Tuning an antibody Fv against a DUF2787 protein

How does a binder cover a greasy surface with charges of both signs scattered around it? That is the problem posed by this site on a DUF2787 domain-containing protein from Alteromonadales, where nonpolar side chains lie close to acids and bases that need water or a polar partner. All structures and outcomes here come from computational prediction, not measurement.

The target sequence: MSHSIIRHRGLRLPARFYRKLESILAKNPGIQTGGITLNFRDENYSAEHGGYHPVEIRLDKEGDKWILCYVTDFAYAGLAAELEKDIDVCFISELFYSRLTGMMPLGRVKPFVRTFIENFIAYCDMGVYKLELSTD

The starting Fv: VH: EVKLVESGGGLVAPGGSLKLSCAASGFNSLNEILSWVRQTPEKRLEWVAYISVITDEPYYPDTVKGRFTISRDNAKNTLYLQMSSLKSEDTAIYYCIRRASSSEYWGQGTTLTVSS VL: DVLMTQTPLSLPVSLGDQASISCRSSQTLLNSQGEQRLEWYLQKPGQSPKLLIYRASKLASGVPDRFSGSGSGTDFTLKISRVEAEDLGVYYCFQFLNDTMTFGGGTKLEIK

Here is the predicted structure of the unmutated complex.
């Protein structure tokens, strides 16, 4: 059974990004339909001390392959106790969101999206995240 | 600690040119808006330029479009405002601003006076 | 361009009074994510402006809870429940939506 993710045509995301996600999917073979939500969390991140922003990644199962839906990170706003969406890359709608600038077409911000994903990979390699999964 | 220090203000005749600088110290975020806002003698605040690190594109209101150019030098962590064809209505205190997801920093301002 | 109209231009108060400042925009400030993209700033004499309220109603760091913001769409209000001497200065509303930035004309809060 393949756990491969369909590569996004317009964004040349690093091959390591897909391989990292495919490795996670391969370790969870019981998911046959619906989707999976991946939550990457730095346990040391706080509004007071900073740290690495939490990241959520959604993938949906379609036939024998997976579709990357979005990559979203969250940040504290001021001293508020709640995390708020900061950057949202939606591959399905091809929309980009930033808390600072709002919504714009994904194609307008391709270099930034590559950097955002490359940083995520680097943080994974550093071991800063604890991973939690949820399924439909 | 982030600090922003503007410089380059002064007295200029109408039609003249001047370049403002804003030196920053501290960490550079990937998700920032870098901008210039001016305060007129009447205490009105007016945006004159910004650049988003995300798009790396400059934006200007119609009042300064074609006369002002925002730019940055990442190696020096410095934001610039090149102003030309200056008019008396450009007389103001010019503030440099860096806005990130969880923070916003304003400089102390530098004064431009355009007088015949 | 989005126009931002503040009223009143000057607001004389006694210390301890409630104060209310209005801001009206020419276009809705509600974005597609459901956020009211309206901010309030205070500029005290001799200082640069400082953020008080973001997203219409959320207090910035270090802002006392006697400040509150409300409103939606095109109509917004800043309230101070009990004015203190450190609250005096000029208040500005601000928007950053659709690639433009606009400040309101300002409201000077001053002692009667």
């Amino acid at each position: 059974m393949s756990h491969s993710i369909i590569r996004h045509r317009g964004l040349r995301l690093p091959a390591r990004f897909y391989r990292k996600l495919e490795s996670i999917l391969a370790k969870n073979p019981g998911i046959q339909t619906g989707g999976i939500t991946l939550n990457f969390r730095d346990e040391n991140y706080s509004a007071e001390h900073g740290g690495y922003h939490p990241v959520e990644i959604r993938l949906d199962k379609e036939g024998d392959k997976w579709i990357l839906c979005y990559v979203t990170d969250f940040a504290y706003a001021g001293l508020a106790a709640e995390l708020e969406k900061d950057i949202d890359v939606c591959f399905i709608s091809e929309l980009f969101y930033s808390r600072l600038t709002g919504m714009m077409p994904l194609g307008r911000v391709k270099p930034f999206v590559r950097t955002f994903i490359e940083n995520f990979i680097a943080y994974c390699d550093m071991g800063v995240y604890k991973l939690e999964l949820s399924t439909d | 600690e982030v600090k922003l220090v503007e410089s380059g203000g002064g007295l200029v005749a109408p039609g003249g040119s001047l370049k403002l600088s804003c030196a920053a110290s501290g960490f550079n975020s990937l998700n920032e808006i870098l901008s210039w806002v001016r305060q007129t003698p009447e205490k009105r605040l007016e945006w004159v330029a910004y650049i988003s690190v995300i798009t790396d594109e400059p934006y200007y209101p119609d009042t300064v479009k074609g006369r002002f150019t925002i730019s940055r030098d990442n190696a020096k962590n410095t934001l610039y405002l090149q102003m030309s064809s200056l008019k008396s209505e450009d007389t103001a205190i010019y503030y440099c601003i860096r806005r990130a997801s969880s923070s916003e920093y304003w400089g102390q301002g530098t004064t431009l006076t355009v007088s015949s | 361009d989005v126009l931002m109209t503040q009223t009143p231009l000057s607001l004389p108060v006694s210390l301890g009074d409630q104060a209310s400042i209005s801001c009206r925009s020419s276009q809705t400030l509600l974005n597609s994510q459901g956020e009211q993209r309206l901010e309030w700033y205070l500029q005290k004499p001799g200082q640069s402006p400082k953020l008080l309220i973001y997203r219409a109603s959320k207090l910035a760091s270090g802002v006392p809870d006697r400040f509150s913001g409300s409103g939606s769409g095109t109509d917004f209000t800043l309230k101070i429940s009990r004015v203190e001497a450190e609250d005096l200065g000029v208040y500005y509303c601000f928007q950053f939506l659709n690639d433009t930035m606009t400040f309101g004309g300002g409201t000077k809060l001053e002692i009667k």

HC and LC mark the binder's heavy and light chains, each numbered sequentially. Every mutant is built on and compared with the parent, the best design up to that point.

LC Gln33, in CDR-L1, rests against target Tyr97 and Met103. Does LC Gln33 to Glu disrupt association with the target?

Prediction: No, association is promoted, and this mutant becomes the parent. Glu keeps both contacts and adds a salt bridge to target Lys85, probably because it offers Gln's shape with a complementary charge. Elsewhere, LC Leu59 gains a backbone hydrogen bond with target Leu79, while LC Tyr54 loses one to target Ala77.

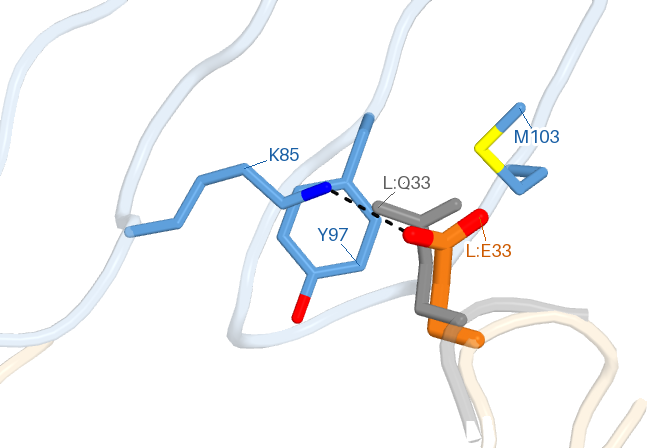
LC Gln33 to Glu beside target Lys85, Tyr97 and Met103, with the old side chain gray, the new one orange and target residues blue. Each close-up shows one of several predicted models, with close polar atoms joined by dashes; the description keeps to bonds found in a majority of the models.

LC Phe96, in CDR-L3, only grazes target Leu100. Is LC Phe96 to Val a gain, a loss or neutral for binding?

Prediction: A loss. Val makes no lasting target contact, and LC Tyr54 and Leu59 lose hydrogen bonds to the target loop at Gly78 and Leu79. The large ring may help seat the light chain despite touching so little.

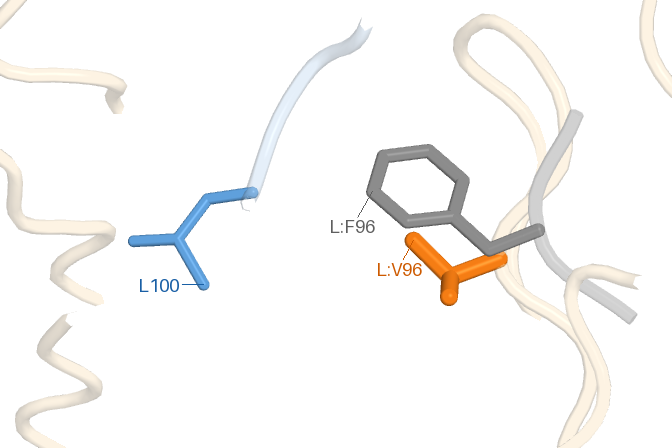
LC Phe96 to Val, with target Leu100.

LC Asp99, also in CDR-L3, sits just within reach of target Arg108. Would LC Asp99 to Tyr be preferred over the parent?

Prediction: No, the parent binds better. Tyr does hydrogen bond to Arg108, but that plausibly fails to repay the loss of a negative charge near the arginine.

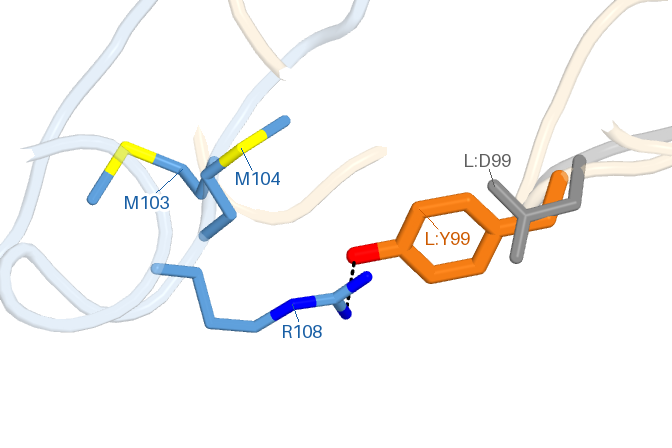
LC Asp99 to Tyr, with target Met103, Met104 and Arg108.

HC Tyr59 hydrogen bonds to target Arg108, while LC Arg55 forms a salt bridge with target Glu84 and lies near the like-charged target Arg99. Does combining HC Tyr59 to Asn with LC Arg55 to Gly leave affinity intact?

Prediction: Yes, affinity is about the same, and the parent stays. Neither new residue holds on to the target. Relieving the repulsion may offset the lost bonds, though the two effects cannot be separated.

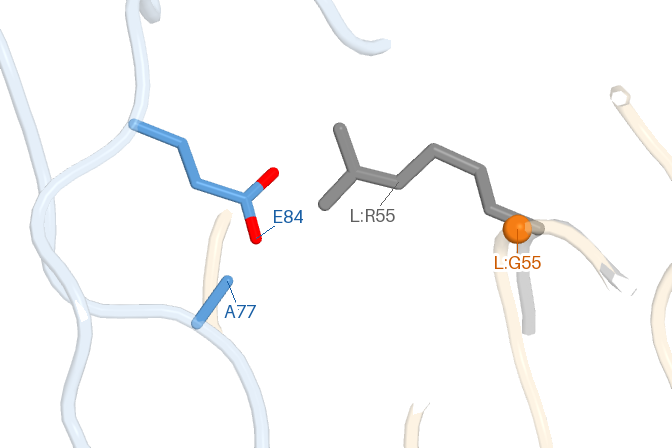
LC Arg55 to Gly, with target Ala77 and Glu84.

LC Ser32 brushes target Met103, and LC Glu33 pairs with target Lys85 while lying against Tyr97 and Met103. Does LC Ser32 to Asn, together with LC Glu33 to Gln, disrupt association?

Prediction: Yes, association is disrupted. Asn still only brushes Met103, and Gln keeps Tyr97 alone. Losing the salt bridge is the likely cause, given the first mutant, but Asn may contribute.

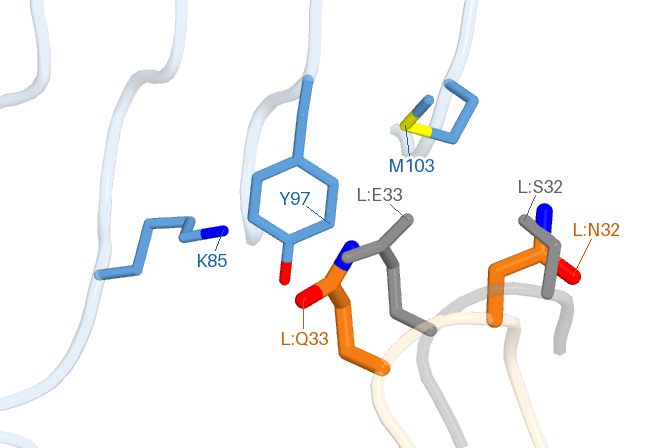
LC Ser32 to Asn and LC Glu33 to Gln, with target Lys85, Tyr97 and Met103.

HC Ser101, in CDR-H3, hydrogen bonds to target Asp86 and, through its backbone, to target Arg99. Is HC Ser101 to Trp a gain, a loss or neutral?

Prediction: A large loss. The complex can no longer be modelled reliably. This polar spot probably suits a small hydroxyl and has no room for an indole.

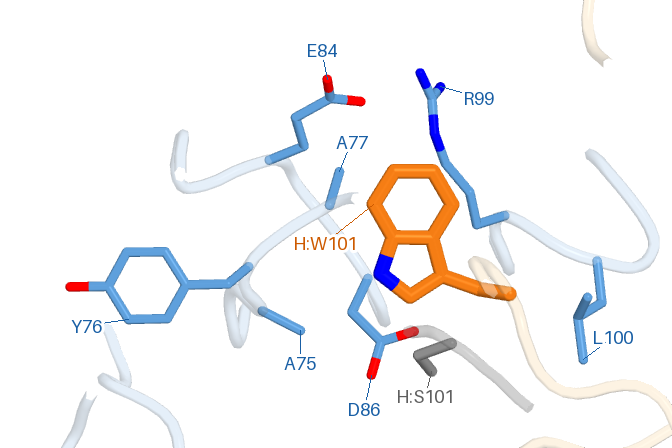
HC Ser101 to Trp, with target Ala75, Tyr76, Ala77, Glu84, Asp86, Arg99 and Leu100.

The parent's HC Ser101 still has those bonds to target Asp86 and Arg99. Would HC Ser101 to Glu be preferred?

Prediction: No, the parent binds better. Both bonds go, and Glu presses against Asp86, acid against acid. Neighboring HC Ser102 also loses its hydrogen bond to the backbone of target Tyr76. Extra length and charge repulsion are both likely costs.

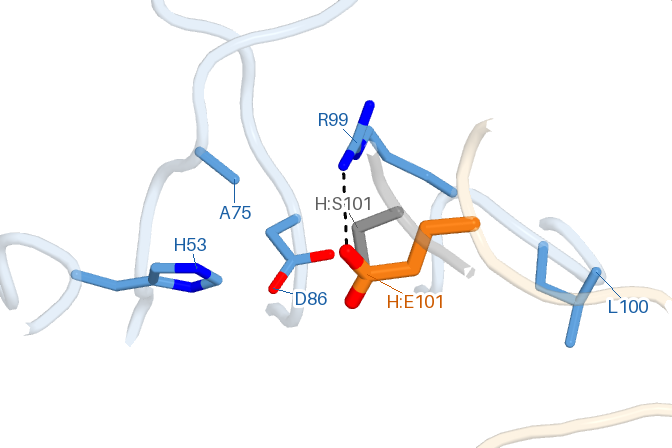
HC Ser101 to Glu, with target His53, Ala75, Asp86, Arg99 and Leu100.

HC Leu30, in CDR-H1, lightly touches Phe112 and Asn119 on a target helix. Does HC Leu30 to Asp leave affinity intact?

Prediction: No, affinity drops. Asp has no stable target contact, and HC Arg99 slips off target Leu100. A short, charged side chain seems a poor match for this partly aromatic surface.

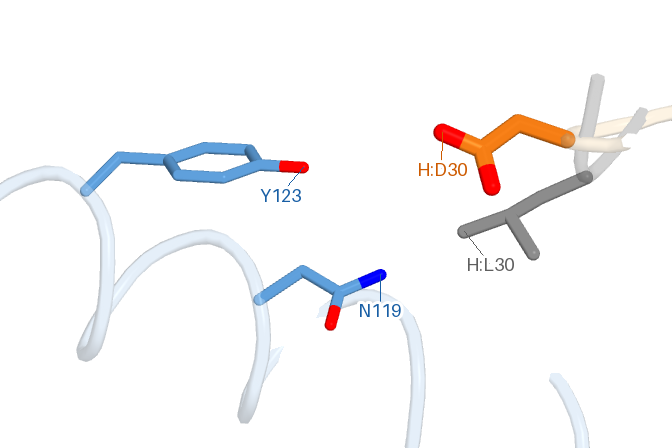
HC Leu30 to Asp, with target Asn119 and Tyr123.

HC Arg99 lies against target Leu100, and LC Glu33 contacts target Lys85, Tyr97 and Met103. Does HC Arg99 to Asn, together with LC Glu33 to Arg, disrupt association?

Prediction: Yes, severely. No dependable bound arrangement emerges. Arg would put a positive charge by Lys85, and Asn offers less hydrocarbon to cover Leu100, so either or both could be responsible.

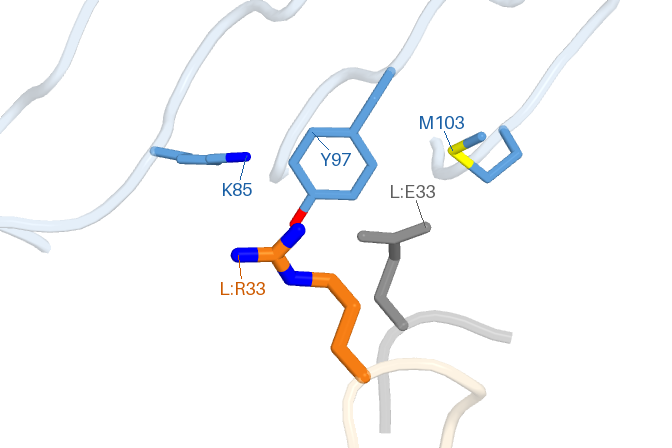
LC Glu33 to Arg, with target Lys85, Tyr97 and Met103.

HC Ile33, in CDR-H1, nestles against target Leu100 and Thr101, and HC Ser101 bonds to target Asp86 and Arg99. Is HC Ile33 to Met, combined with HC Ser101 to Pro, a gain, a loss or neutral?

Prediction: A large loss, with the Fv's placement left uncertain. Pro removes the hydroxyl and constrains the backbone, while Met trades a branched shape for a flexible one. The other Ser101 mutants make Pro a suspect, but do not clear Met.

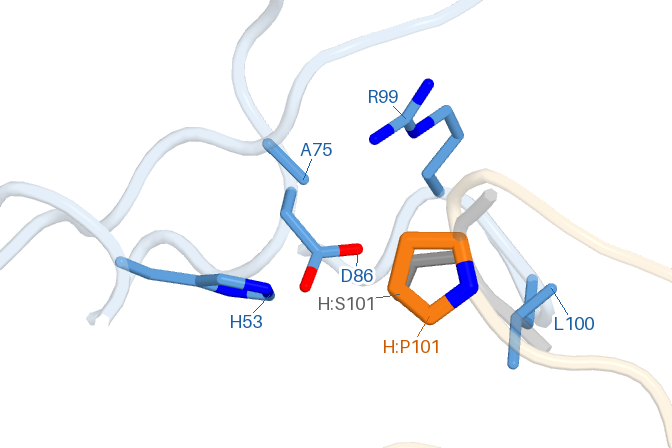
HC Ser101 to Pro, with target His53, Ala75, Asp86, Arg99 and Leu100.

HC Ala100, in CDR-H3, makes glancing contact with target Leu100. Would HC Ala100 to Lys be preferred over the parent?

Prediction: No, the parent binds better. Lys gets no better hold on Leu100, and HC Ser102 loses its bond to target Tyr76. The long, charged side chain may unsettle the CDR loop.

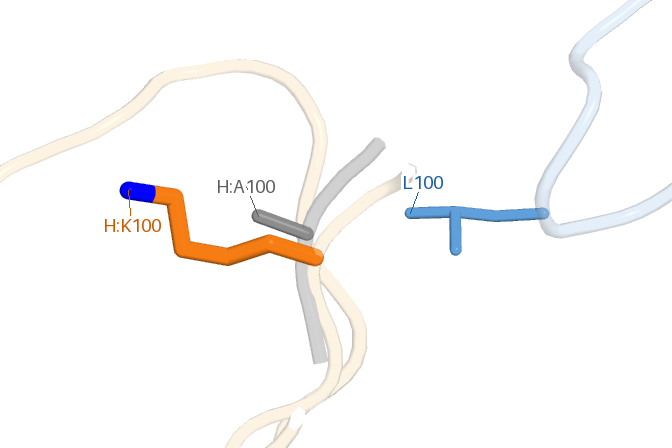
HC Ala100 to Lys, with target Leu100.

HC Ile54, in CDR-H2, sits on a hydrophobic patch of target Phe96, Val109 and Phe112. Does HC Ile54 to Val leave affinity intact?

Prediction: No, affinity actually increases, and this mutant becomes the parent. Val keeps the same partners, and adjacent HC Val53 now reaches Phe112. Trimming one carbon probably lets the loop settle closer.

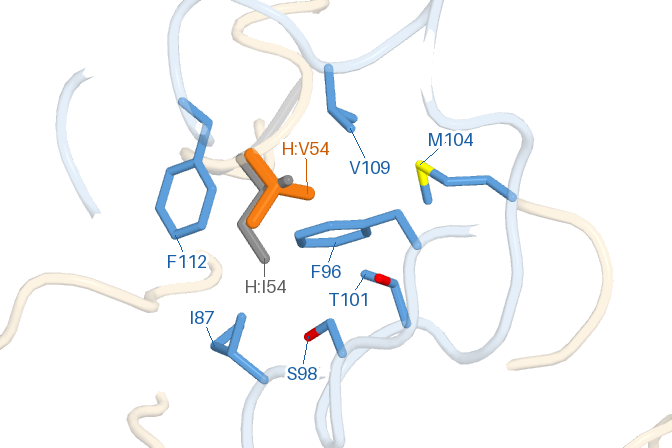
HC Ile54 to Val, with target Ile87, Phe96, Ser98, Thr101, Met104, Val109 and Phe112.

LC Ala60, in CDR-L2, skims target Gly78 and Leu79, and in this parent LC Asp99 forms a salt bridge with target Arg108. Does LC Ala60 to Glu, together with LC Asp99 to Glu, disrupt association?

Prediction: No, association is promoted, and both substitutions are carried forward. Glu60 still only skims the loop, Glu99 keeps the salt bridge, and HC Val54 adds contact with target Met104. The longer acid may meet Arg108 more comfortably, but the contacts explain little and neither substitution can be credited alone.

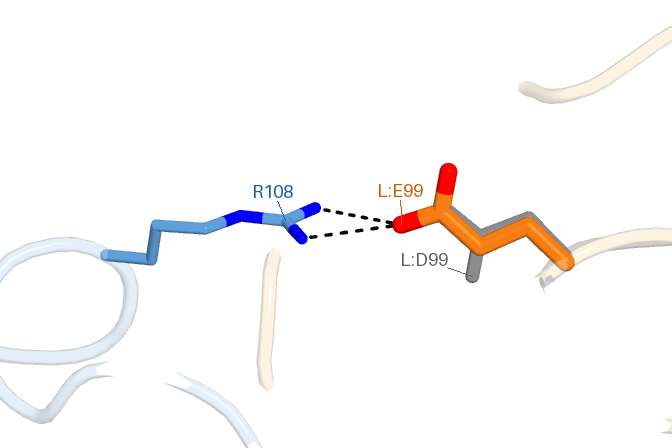
LC Asp99 to Glu, with target Arg108.

HC Ile33 remains snug against target Leu100 and Thr101. Is HC Ile33 to Thr a gain, a loss or neutral?

Prediction: A large loss. Thr hardly reaches either residue, and heavy-chain contacts with target Phe112, Met104 and Tyr76 fall away too. Thr is branched like Ile but smaller and polar, which suggests that well-fitted nonpolar bulk here supports the surrounding interface.

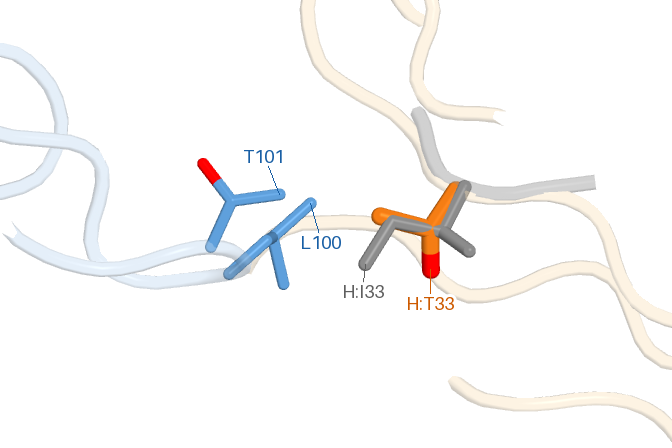
HC Ile33 to Thr, with target Leu100 and Thr101.

HC Arg99, in CDR-H3, leans on target Leu100. Would HC Arg99 to Lys be preferred over the parent?

Prediction: No; neither binds noticeably better, so Arg stays. Lys makes the same contact, suggesting that a long, basic side chain serves with either head group.

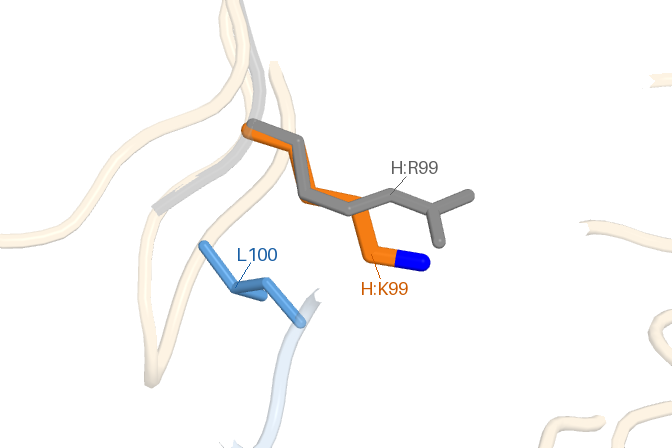
HC Arg99 to Lys, with target Leu100.

The best design overall carries HC Ile54 to Val, LC Gln33 to Glu, LC Ala60 to Glu and LC Asp99 to Glu. It is predicted to bind far better than the starting Fv, with a confidently modelled interface.

Its sequence: VH: EVKLVESGGGLVAPGGSLKLSCAASGFNSLNEILSWVRQTPEKRLEWVAYISVVTDEPYYPDTVKGRFTISRDNAKNTLYLQMSSLKSEDTAIYYCIRRASSSEYWGQGTTLTVSS VL: DVLMTQTPLSLPVSLGDQASISCRSSQTLLNSEGEQRLEWYLQKPGQSPKLLIYRASKLESGVPDRFSGSGSGTDFTLKISRVEAEDLGVYYCFQFLNETMTFGGGTKLEIK

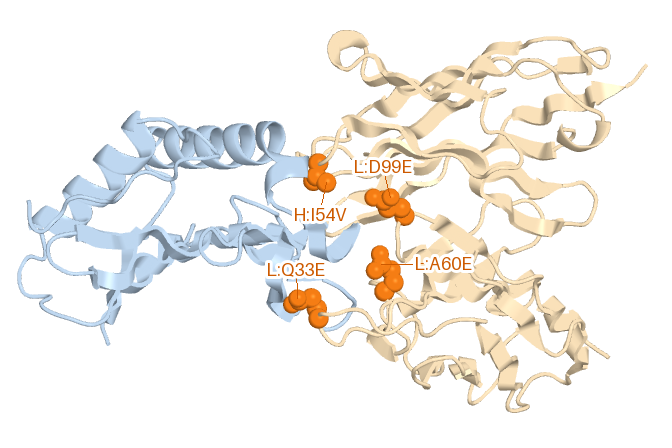
The final complex, with the target pale blue, the binder pale orange and side chains that differ from the start as orange spheres.

So what does this target want? The predictions favor closely fitted nonpolar side chains on its hydrophobic surface: Ile at HC 33 against target Leu100 and Thr101, Val at HC 54 against target Phe96, Met104, Val109 and Phe112, and Leu at HC 30 along the helix. They also favor keeping the ring of LC Phe96, and accept Arg or Lys at HC 99 over target Leu100.

Among the polar contacts, they favor acids facing the target's bases, with LC Glu33 at Lys85 and an acid at LC 99 joining HC Glu57 at Arg108. Target Asp86 is best served by the small hydroxyl of HC Ser101, alongside a hydrogen bond from HC Asn31. HC Tyr59 and LC Arg55 appear dispensable, at least when replaced together.

The predictions disfavor bulk or negative charge at HC 101, Lys at HC 100, and smaller, polar replacements at HC 30 and HC 33. They also warn against giving up an acid that faces a target base, even in exchange for a new hydrogen bond.